Designing an antibody against a DUF3253 protein

The surface this antibody covers has two parts: an extended loop near the target's N-terminus, and a neighboring helical patch that mixes charged and nonpolar side chains. The target is a DUF3253 domain-containing protein from Fodinicurvata, and the binder is an Fv made of VH and VL chains. All structures here are computed, so every effect on binding is a prediction and not a measurement.

Target sequence: MSREAPEPEKQNTALSEDGLDPLAETILELLRDAEPGKTITPTDAARTYAATRPEAKKSRELWRRYLPAARQQALFLARRGDITIYRRGVPQDPHAPVKGLIRLGLASPQS

Starting binder: VH: EVQLVESGGGLVKPGGSLKLSCTASGFTFSDFYMSWVRQTPEKRLEWVAFIGRSGNEKYYPDTVKGRFTISRDNAENTLYLQMSSLKSEDTAIYYCARPLLRAFRYWGLGTTLTVSS VL: DIQMTQSPSSLSASLGGRVTITCKASQDITNSLAWYQHKPGKGPRLLIHYAILLLPGIPSRFSGSGSGRDYSFSISNLEPEDVATYYCLQSYSGYSFGAGTKLELK

Structure prediction before any mutation:
């Protein structure tokens, strides 16, 4: 009888005490760690999240697959009031369509 | 600025207990996961404990599970590590750490625990 | 438990030179790897996370690469302030540090 090889260690469970999508959690962690008043882009979040995925070894462009999801999670967070979406430095209404290049910041201003 | 200040280290006999504290300032403490990491006399770094933002989720390596308890008081901006059944192998500098995406982003200067007869 | 085998344990290099440190994981850790600099009397300093992502304010002469089980960290244009001990950390399952690499200048 052949013995099965030991199973590899399982990946850490994601901590999401709010029930947030892991990509939304990535956005918040990046913003909370940033210097006060700094913003990030959906691309920053997508690239960071893609680096955590098993599929990352198959493609260095994996983040492109996550970019639409990063924008959707940013809208979700903005509608909750957790973040503000900016276009050219101007806060955007998260309940209206938001097009073009955007940046994300924490909703509570850092002084 | 982010500041993490550990305290409560000292000399304890094997089998003893000690509680470490870490006071945080310069950020909204309740927004962050927190962790304890130690450095042994041999200069090896070892993760000790990890706690969720609300204090409800707690994680430990097998080496300390059942002997150490991480906790936090968000109203007092303080992280704790209750240690019991201490062994000589627990001798180390204990660091309070604030994680970022599962890496340890900010560290205090540490507090030293010595477990010796 | 995931073991991290860090090599070399120590090395000596000249100012302006380049060094490379490696970490090998006992299993695929899917880029869940960080690099730290540690100097006496201070807490460790996070340089790189997710194998390749530099933290804000970290000079570009620091770099990371690798995937799967095999990861590398390089410092180019070595400066005196780079004298330190360097550690890798896996965070795929629990947390495990490499044993460290002590960097000295010739």
């Amino acid at each position: 009888m052949s013995r099965e090889a030991p199973e590899p260690e399982k990946q850490n469970t994601a901590l999401s005490e709010d029930g947030l999508d892991p990509l939304a959690e990535t956005i918040l962690e990046l913003l909370r760690d940033a210097e006060p008043g700094k913003t990030i882009t959906p691309t920053d979040a997508a690239r960071t999240y893609a680096a955590t995925r098993p599929e990352a070894k198959k493609s260095r462009e994996l983040w492109r697959r996550y970019l639409p999801a990063a924008r959707q999670q940013a809208l979700f967070l903005a509608r909750r009031g957790d973040i503000t979406i900016y276009r050219r430095g101007v806060p955007q209404d998260p309940h209206a369509p938001v097009k073009g290049l955007i940046r994300l910041g924490l909703a509570s201003p850092q002084s | 600025e982010v500041q993490l200040v550990e305290s409560g280290g000292g000399l304890v006999k094997p089998g003893g207990s000690l509680k470490l504290s870490c006071t945080a300032s310069g950020f909204t403490f309740s927004d962050f996961y927190m962790s304890w990491v130690r450095q042994t006399p041999e200069k090896r770094l070892e993760w000790v404990a990890f706690i969720g933002r609300s204090g409800n989720e707690k994680y430990y390596p097998d080496t300390v599970k059942g002997r150490f308890t991480i906790s936090r008081d968000n109203a007092e901006n303080t992280l704790y590590l209750q240690m019991s059944s201490l062994k000589s192998e627990d001798t180390a500098i204990y660091y309070c750490a604030r994680p970022l995406l599962r890496a340890f982003r900010y560290w205090g200067l540490g507090t030293t625990l010595t477990v010796s007869s | 438990d995931i073991q991290m085998t860090q090599s070399p344990s120590s090395l000596s290099a000249s100012l302006g030179g380049r060094v490379t440190i490696t970490c090998k994981a006992s299993q695929d850790i899917t880029n869940s790897l960080a690099w730290y600099q540690h100097k006496p009397g201070k807490g460790p300093r996070l340089l790189i996370h997710y194998a390749i992502l530099l933290l804000p304010g970290i000079p570009s002469r620091f770099s990371g690469s690798g995937s799967g089980r095999d990861y590398s960290f390089s410092i180019s244009n070595l400066e005196p302030e780079d004298v330190a001990t360097y550690y890798c950390l896996q965070s795929y399952s629990g947390y495990s540090f490499g044993a460290g690499t002590k960097l000295e200048l010739k």

Numbering runs sequentially along each chain. Binder residues carry a VH or VL label, and all others belong to the target. At the start, VH covers Leu15 and Glu17 in the loop and the helical stretch from Glu25 to Asp33, while VL follows the loop from Pro8 to Asn12 and reaches residues between Thr48 and Lys57. Each design adds one mutation to the reference, meaning the best design so far.

How does mutating VH glycine 52 to serine alter the interaction with the target?

Prediction: The interaction is enhanced. Glycine at this CDR-H2 position only grazes Glu17, whereas serine packs against it and forms a hydrogen bond. A small hydroxyl side chain suits an acidic neighbor, and this gain probably outweighs the loss of two contacts elsewhere, VH Tyr33 with the Leu15 backbone and VH Leu101 with Leu30. This design becomes the reference.

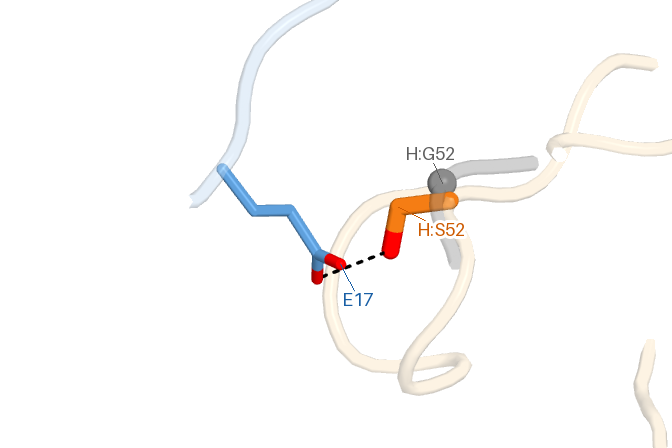
VH glycine 52 to serine beside Glu17, with the old residue in gray, the new side chain in orange and the target in blue. Dashes in these pictures mark polar contacts in a single prediction; a bond that most other predictions lack is treated as absent in the text.

Does VH aspartate 31 to tyrosine make this a better binder?

Prediction: Yes, it does. The aspartate, in CDR-H1, packs against Arg32 and forms a salt bridge with it. Tyrosine gives up the bridge but keeps the packing. An aromatic ring can lie along an arginine side chain, which may be worth more here than a charge pair that competes with water. The mutation joins VH Ser52 in the reference.

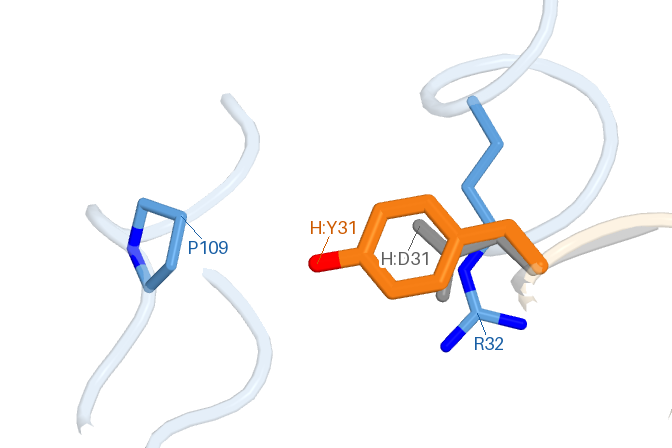
VH aspartate 31 to tyrosine, with target Arg32 and Pro109.

In a word or two, what is the binding consequence of VL tyrosine 92 to proline?

Prediction: Steep decline. This CDR-L3 tyrosine rests on Gln11, and its backbone hydrogen-bonds to the backbone of Asn12. Proline holds no lasting contact, the binder shifts, and VH Tyr33 loses its bonds to the loop. Removing the aromatic ring while constraining the backbone probably spoils the local fit. The reference stands.

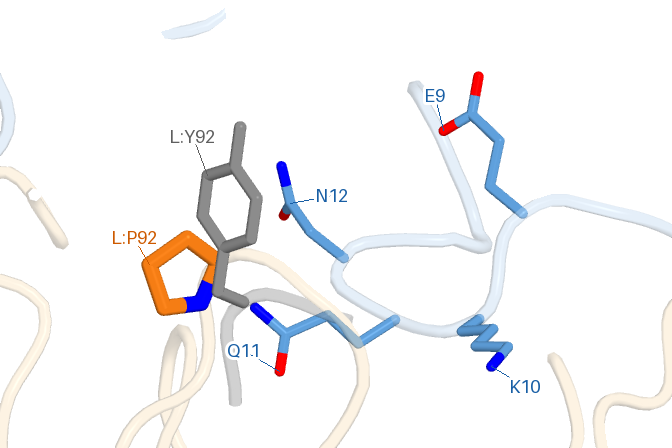
VL tyrosine 92 to proline, with target residues Glu9 through Asn12.

True or false: relative to the reference, VL tyrosine 92 to phenylalanine would favor binding?

Prediction: False; binding would be essentially unaffected. Phenylalanine preserves both the packing on Gln11 and the backbone bond to Asn12. The tyrosine hydroxyl therefore seems dispensable as long as the ring remains. With no clear gain, the reference keeps tyrosine.

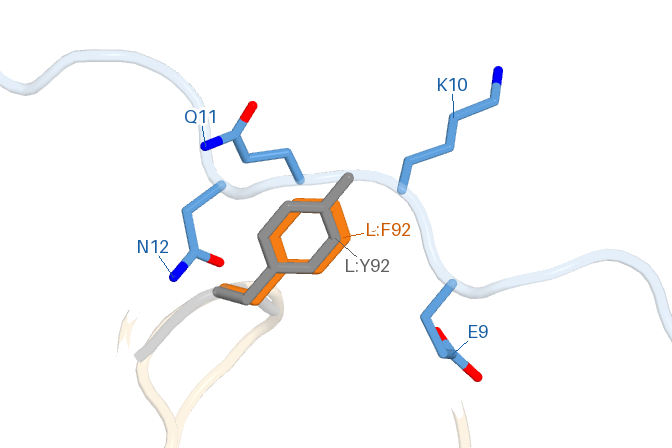
VL tyrosine 92 to phenylalanine, with target residues Glu9 through Asn12.

Is VH tyrosine 33 to isoleucine an improvement on the reference?

Prediction: No, a large step backward. In the reference, this CDR-H1 tyrosine packs on Leu15 and hydrogen-bonds to the backbone of Ser16 and Glu17. Isoleucine still touches Leu15 but makes neither bond, and VH Ser52 and VH Arg102 also lose contacts with the loop. A shorter, branched side chain may support the loop poorly, although this design alone cannot separate the ring's role from the hydroxyl's. Tyrosine stays.

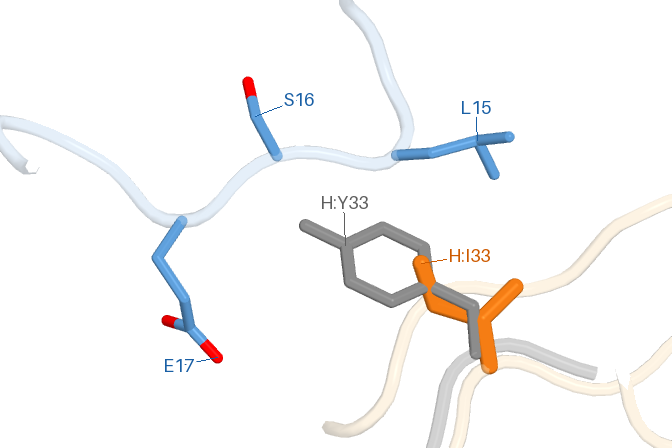
VH tyrosine 33 to isoleucine, with target Leu15, Ser16 and Glu17.

Does VL tyrosine 92 to lysine compromise binding?

Prediction: Yes, binding is compromised. Lysine merely brushes Pro8, the contacts with Gln11 and Asn12 disappear, and the binder changes position. Unlike proline, lysine has an ordinary backbone, yet it still loses the Asn12 bond. Together with the phenylalanine result, this suggests that a ring resting on Gln11 holds the two backbones in line. The mutation is dropped.

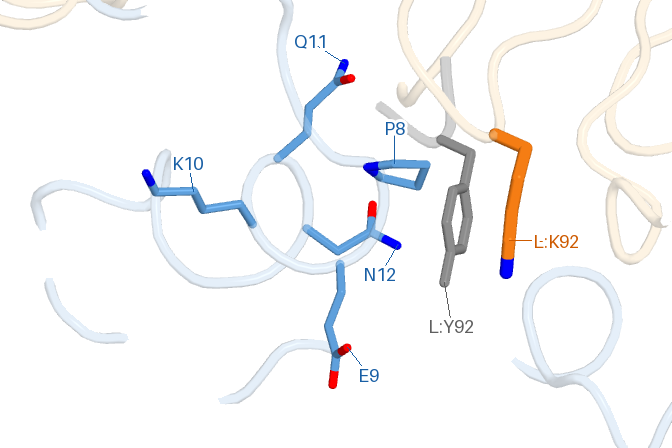
VL tyrosine 92 to lysine, with target residues Pro8 through Asn12.

What does VH serine 52 to arginine do to the interaction?

Prediction: The interaction is greatly diminished. Arginine might seem a natural partner for Glu17, but it only packs against it, with no salt bridge to replace serine's hydrogen bond. The binder moves, and VH Tyr33 loses its hold on Leu15, Ser16 and Glu17. The likely cause is too much bulk at a site that accommodates glycine and serine. Serine is retained.

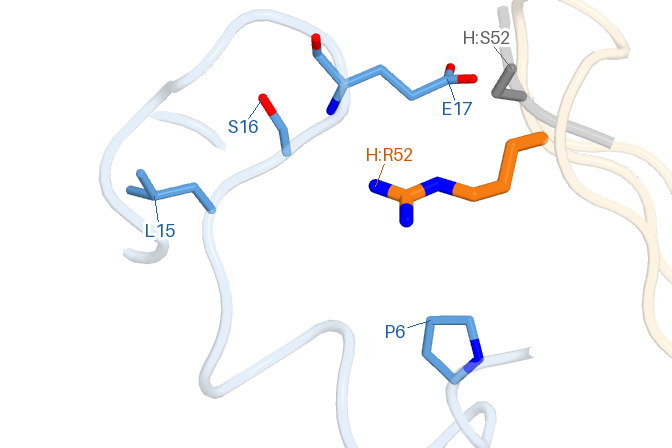
VH serine 52 to arginine, with target Pro6, Leu15, Ser16 and Glu17.

Is the antibody a better binder with VH serine 54 mutated to histidine?

Prediction: No, a much worse one. In the reference, this CDR-H2 serine hydrogen-bonds to Glu17 through both its backbone and its side chain. Histidine keeps no stable contact, and as the binder shifts, VH Tyr33 and VH Phe50 lose loop contacts too. The larger ring probably cannot reproduce the close fit of serine around the glutamate. The reference is unchanged.

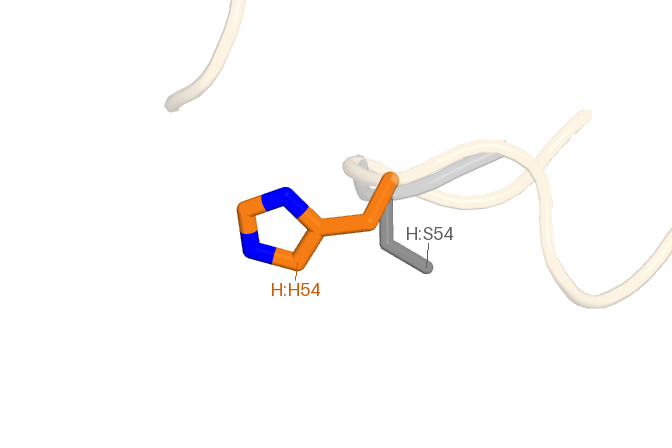
VH serine 54 to histidine, with the old binder laid onto the new pose and no target residue close enough to draw.

What follows for binding from VH proline 99 to methionine?

Prediction: Improvement. Neither residue makes a persistent contact with the target from this CDR-H3 position. Nearby, VH Leu101 gains packing on Thr26, while VH Tyr33 loses its bonds to the Ser16 and Glu17 backbone. These changes do not clearly explain the result, though replacing a rigid proline may let CDR-H3 settle better against the helix. The new reference carries VH Tyr31, Ser52 and Met99.

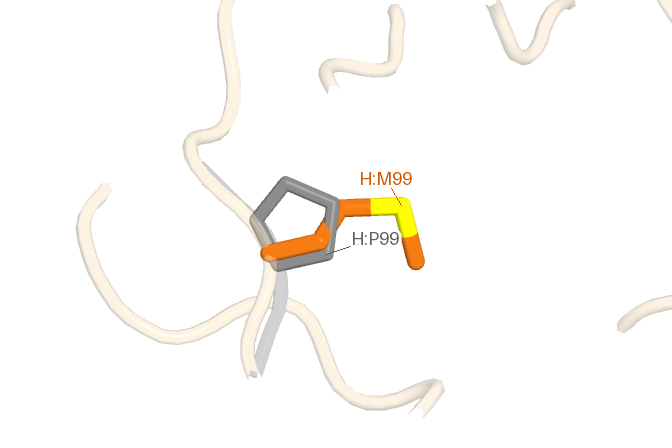
VH proline 99 to methionine, with no target residue close enough to draw.

True or false: VL glycine 94 to alanine would favor binding?

Prediction: False; binding would be about the same. This CDR-L3 residue hydrogen-bonds to Asn12 through its backbone, and alanine does so just as glycine does. The added methyl group appears to fit without contributing anything. Glycine remains.

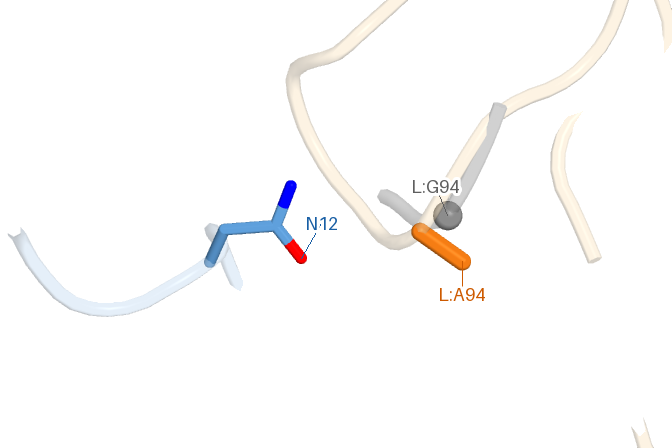
VL glycine 94 to alanine, with target Asn12.

Would VH tyrosine 31 to glutamate improve on the reference?

Prediction: No, a step backward. Glutamate packs on Arg32, as tyrosine does, but forms no salt bridge with it, and VH Leu101 loses contact with Leu30. Both acidic residues tried here fare worse than tyrosine, which suggests that Arg32 is better served by a broad aromatic surface than by an opposite charge. Tyrosine is kept.

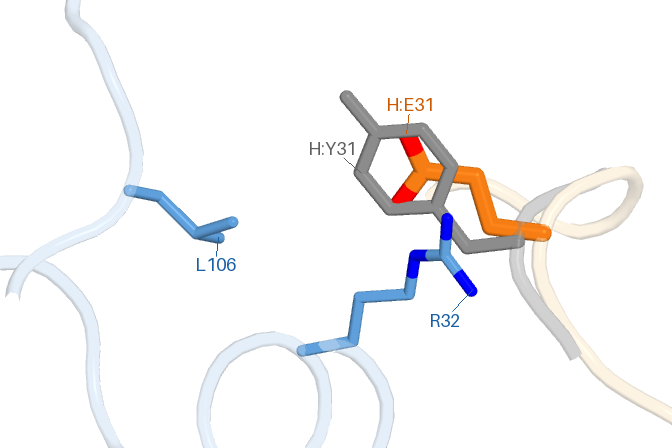
VH tyrosine 31 to glutamate, with target Arg32 and Leu106.

Is binding compromised by VH arginine 102 to serine?

Prediction: No, binding is roughly intact. The CDR-H3 arginine packs on Asn12 and hydrogen-bonds to the Thr13 backbone. Serine does neither, and VH Leu101 also loses packing on Thr26 and Leu30. The contacts do not explain why this costs so little, though VL's backbone bonds to Asn12 may be enough to secure that stretch. The reference keeps arginine.

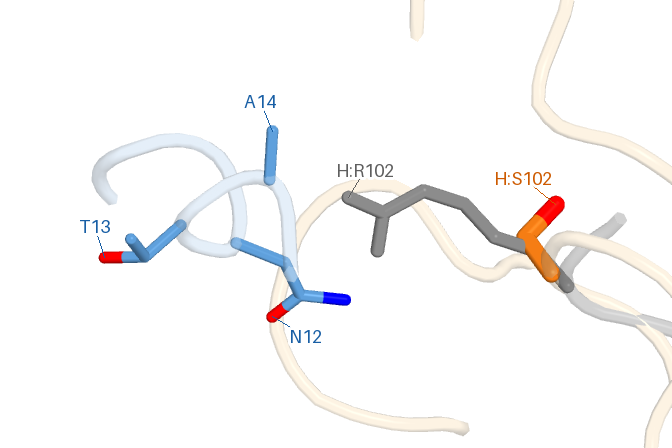
VH arginine 102 to serine, with target Asn12, Thr13 and Ala14.

How does VH tyrosine 59 to isoleucine affect the interaction?

Prediction: It leaves the interaction largely unaltered. The tyrosine, in CDR-H2, packs against Leu15, while isoleucine has no consistent target contact, and VH Ser52 loses its packing on Glu17. VH Tyr33 and VH Phe50 also cover Leu15, so this ring may be redundant. The mutation is not carried forward.

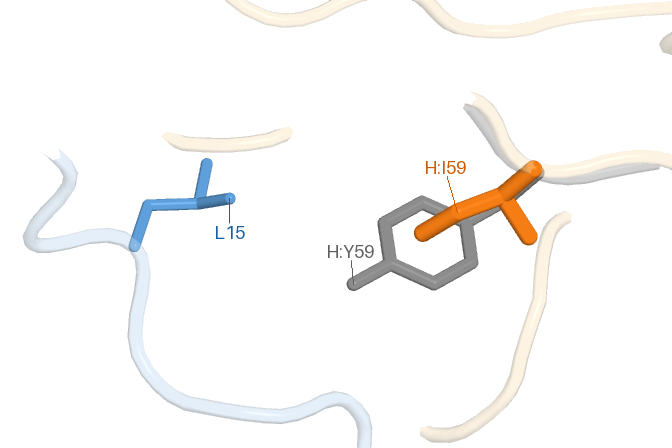
VH tyrosine 59 to isoleucine, with target Leu15.

Does VL serine 93 to isoleucine give a better binder?

Prediction: No, it is much the same. The CDR-L3 serine hydrogen-bonds to the Lys10 backbone, whereas isoleucine has no hydroxyl and only skims Gln11. VL Asp1 and VL Ile2 also let go of Glu9, and VH Arg102 loses its bond to Thr13. These contacts apparently contribute little. Serine stays in place.

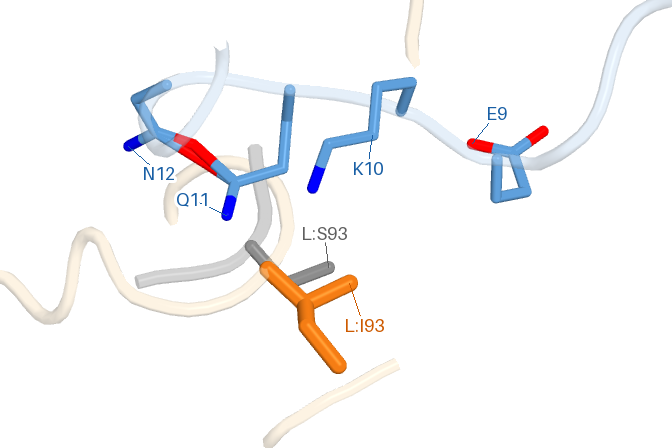
VL serine 93 to isoleucine, with target residues Glu9 through Asn12.

What is the effect on binding of VH tyrosine 33 to phenylalanine?

Prediction: Negligible. In the current reference, the tyrosine packs on Leu15 and hydrogen-bonds to Glu25. Phenylalanine keeps the packing and loses the bond, while VL Tyr92 gains a backbone hydrogen bond to Asn12. Set beside the heavy cost of isoleucine in an earlier reference, this points to the aromatic ring, more than the hydroxyl, as the useful feature. The reference stands.

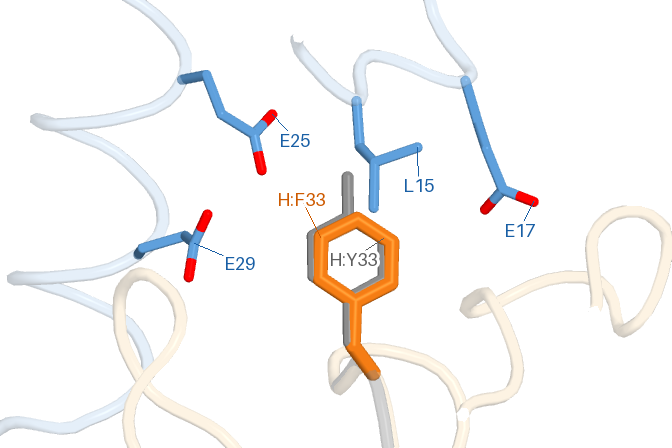
VH tyrosine 33 to phenylalanine, with target Leu15, Glu17, Glu25 and Glu29.

The best design overall combines three VH mutations: glycine 52 to serine, aspartate 31 to tyrosine and proline 99 to methionine. It is predicted to bind far better than the starting antibody, with a confidently modeled interface.

Final binder: VH: EVQLVESGGGLVKPGGSLKLSCTASGFTFSYFYMSWVRQTPEKRLEWVAFISRSGNEKYYPDTVKGRFTISRDNAENTLYLQMSSLKSEDTAIYYCARMLLRAFRYWGLGTTLTVSS VL: DIQMTQSPSSLSASLGGRVTITCKASQDITNSLAWYQHKPGKGPRLLIHYAILLLPGIPSRFSGSGSGRDYSFSISNLEPEDVATYYCLQSYSGYSFGAGTKLELK

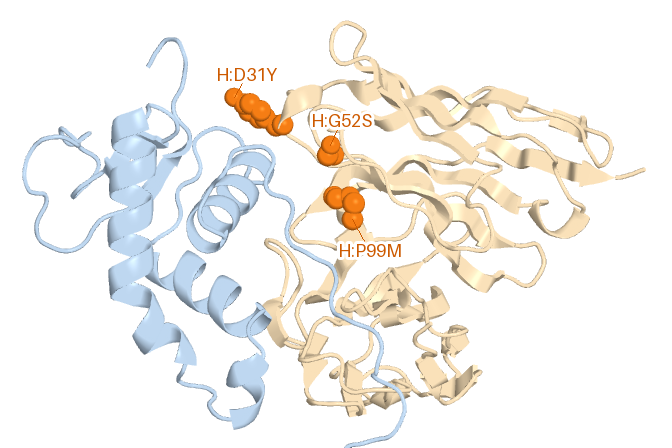
The final complex, with the target in pale blue, the binder in pale orange and the side chains that differ from the start as orange spheres.

The predictions favor a binder that holds the target's loop with aromatic rings at VL 92, against Gln11, and at VH 33, against Leu15. Tyrosine or phenylalanine serves at either position. Glu17 is best met by small hydrogen-bonding serines at VH 52 and 54. On the helix, the models prefer tyrosine at VH 31 against Arg32, with methionine over proline at VH 99 just outside the interface. VH Leu100 and Leu101 pack around Glu29, and VH Arg98 and Arg105 pair with Asp33, but these residues go unmutated, so their importance is untested.

VH 59, VH 102, VL 93 and VL 94 each tolerate the one substitution tried. The predictions argue against bulky side chains at VH 52 and 54, nonaromatic replacements at VH 33 and VL 92, and acidic residues at VH 31. Near Glu17 and Arg32, they favor a side chain that fits over one that simply carries the opposite charge.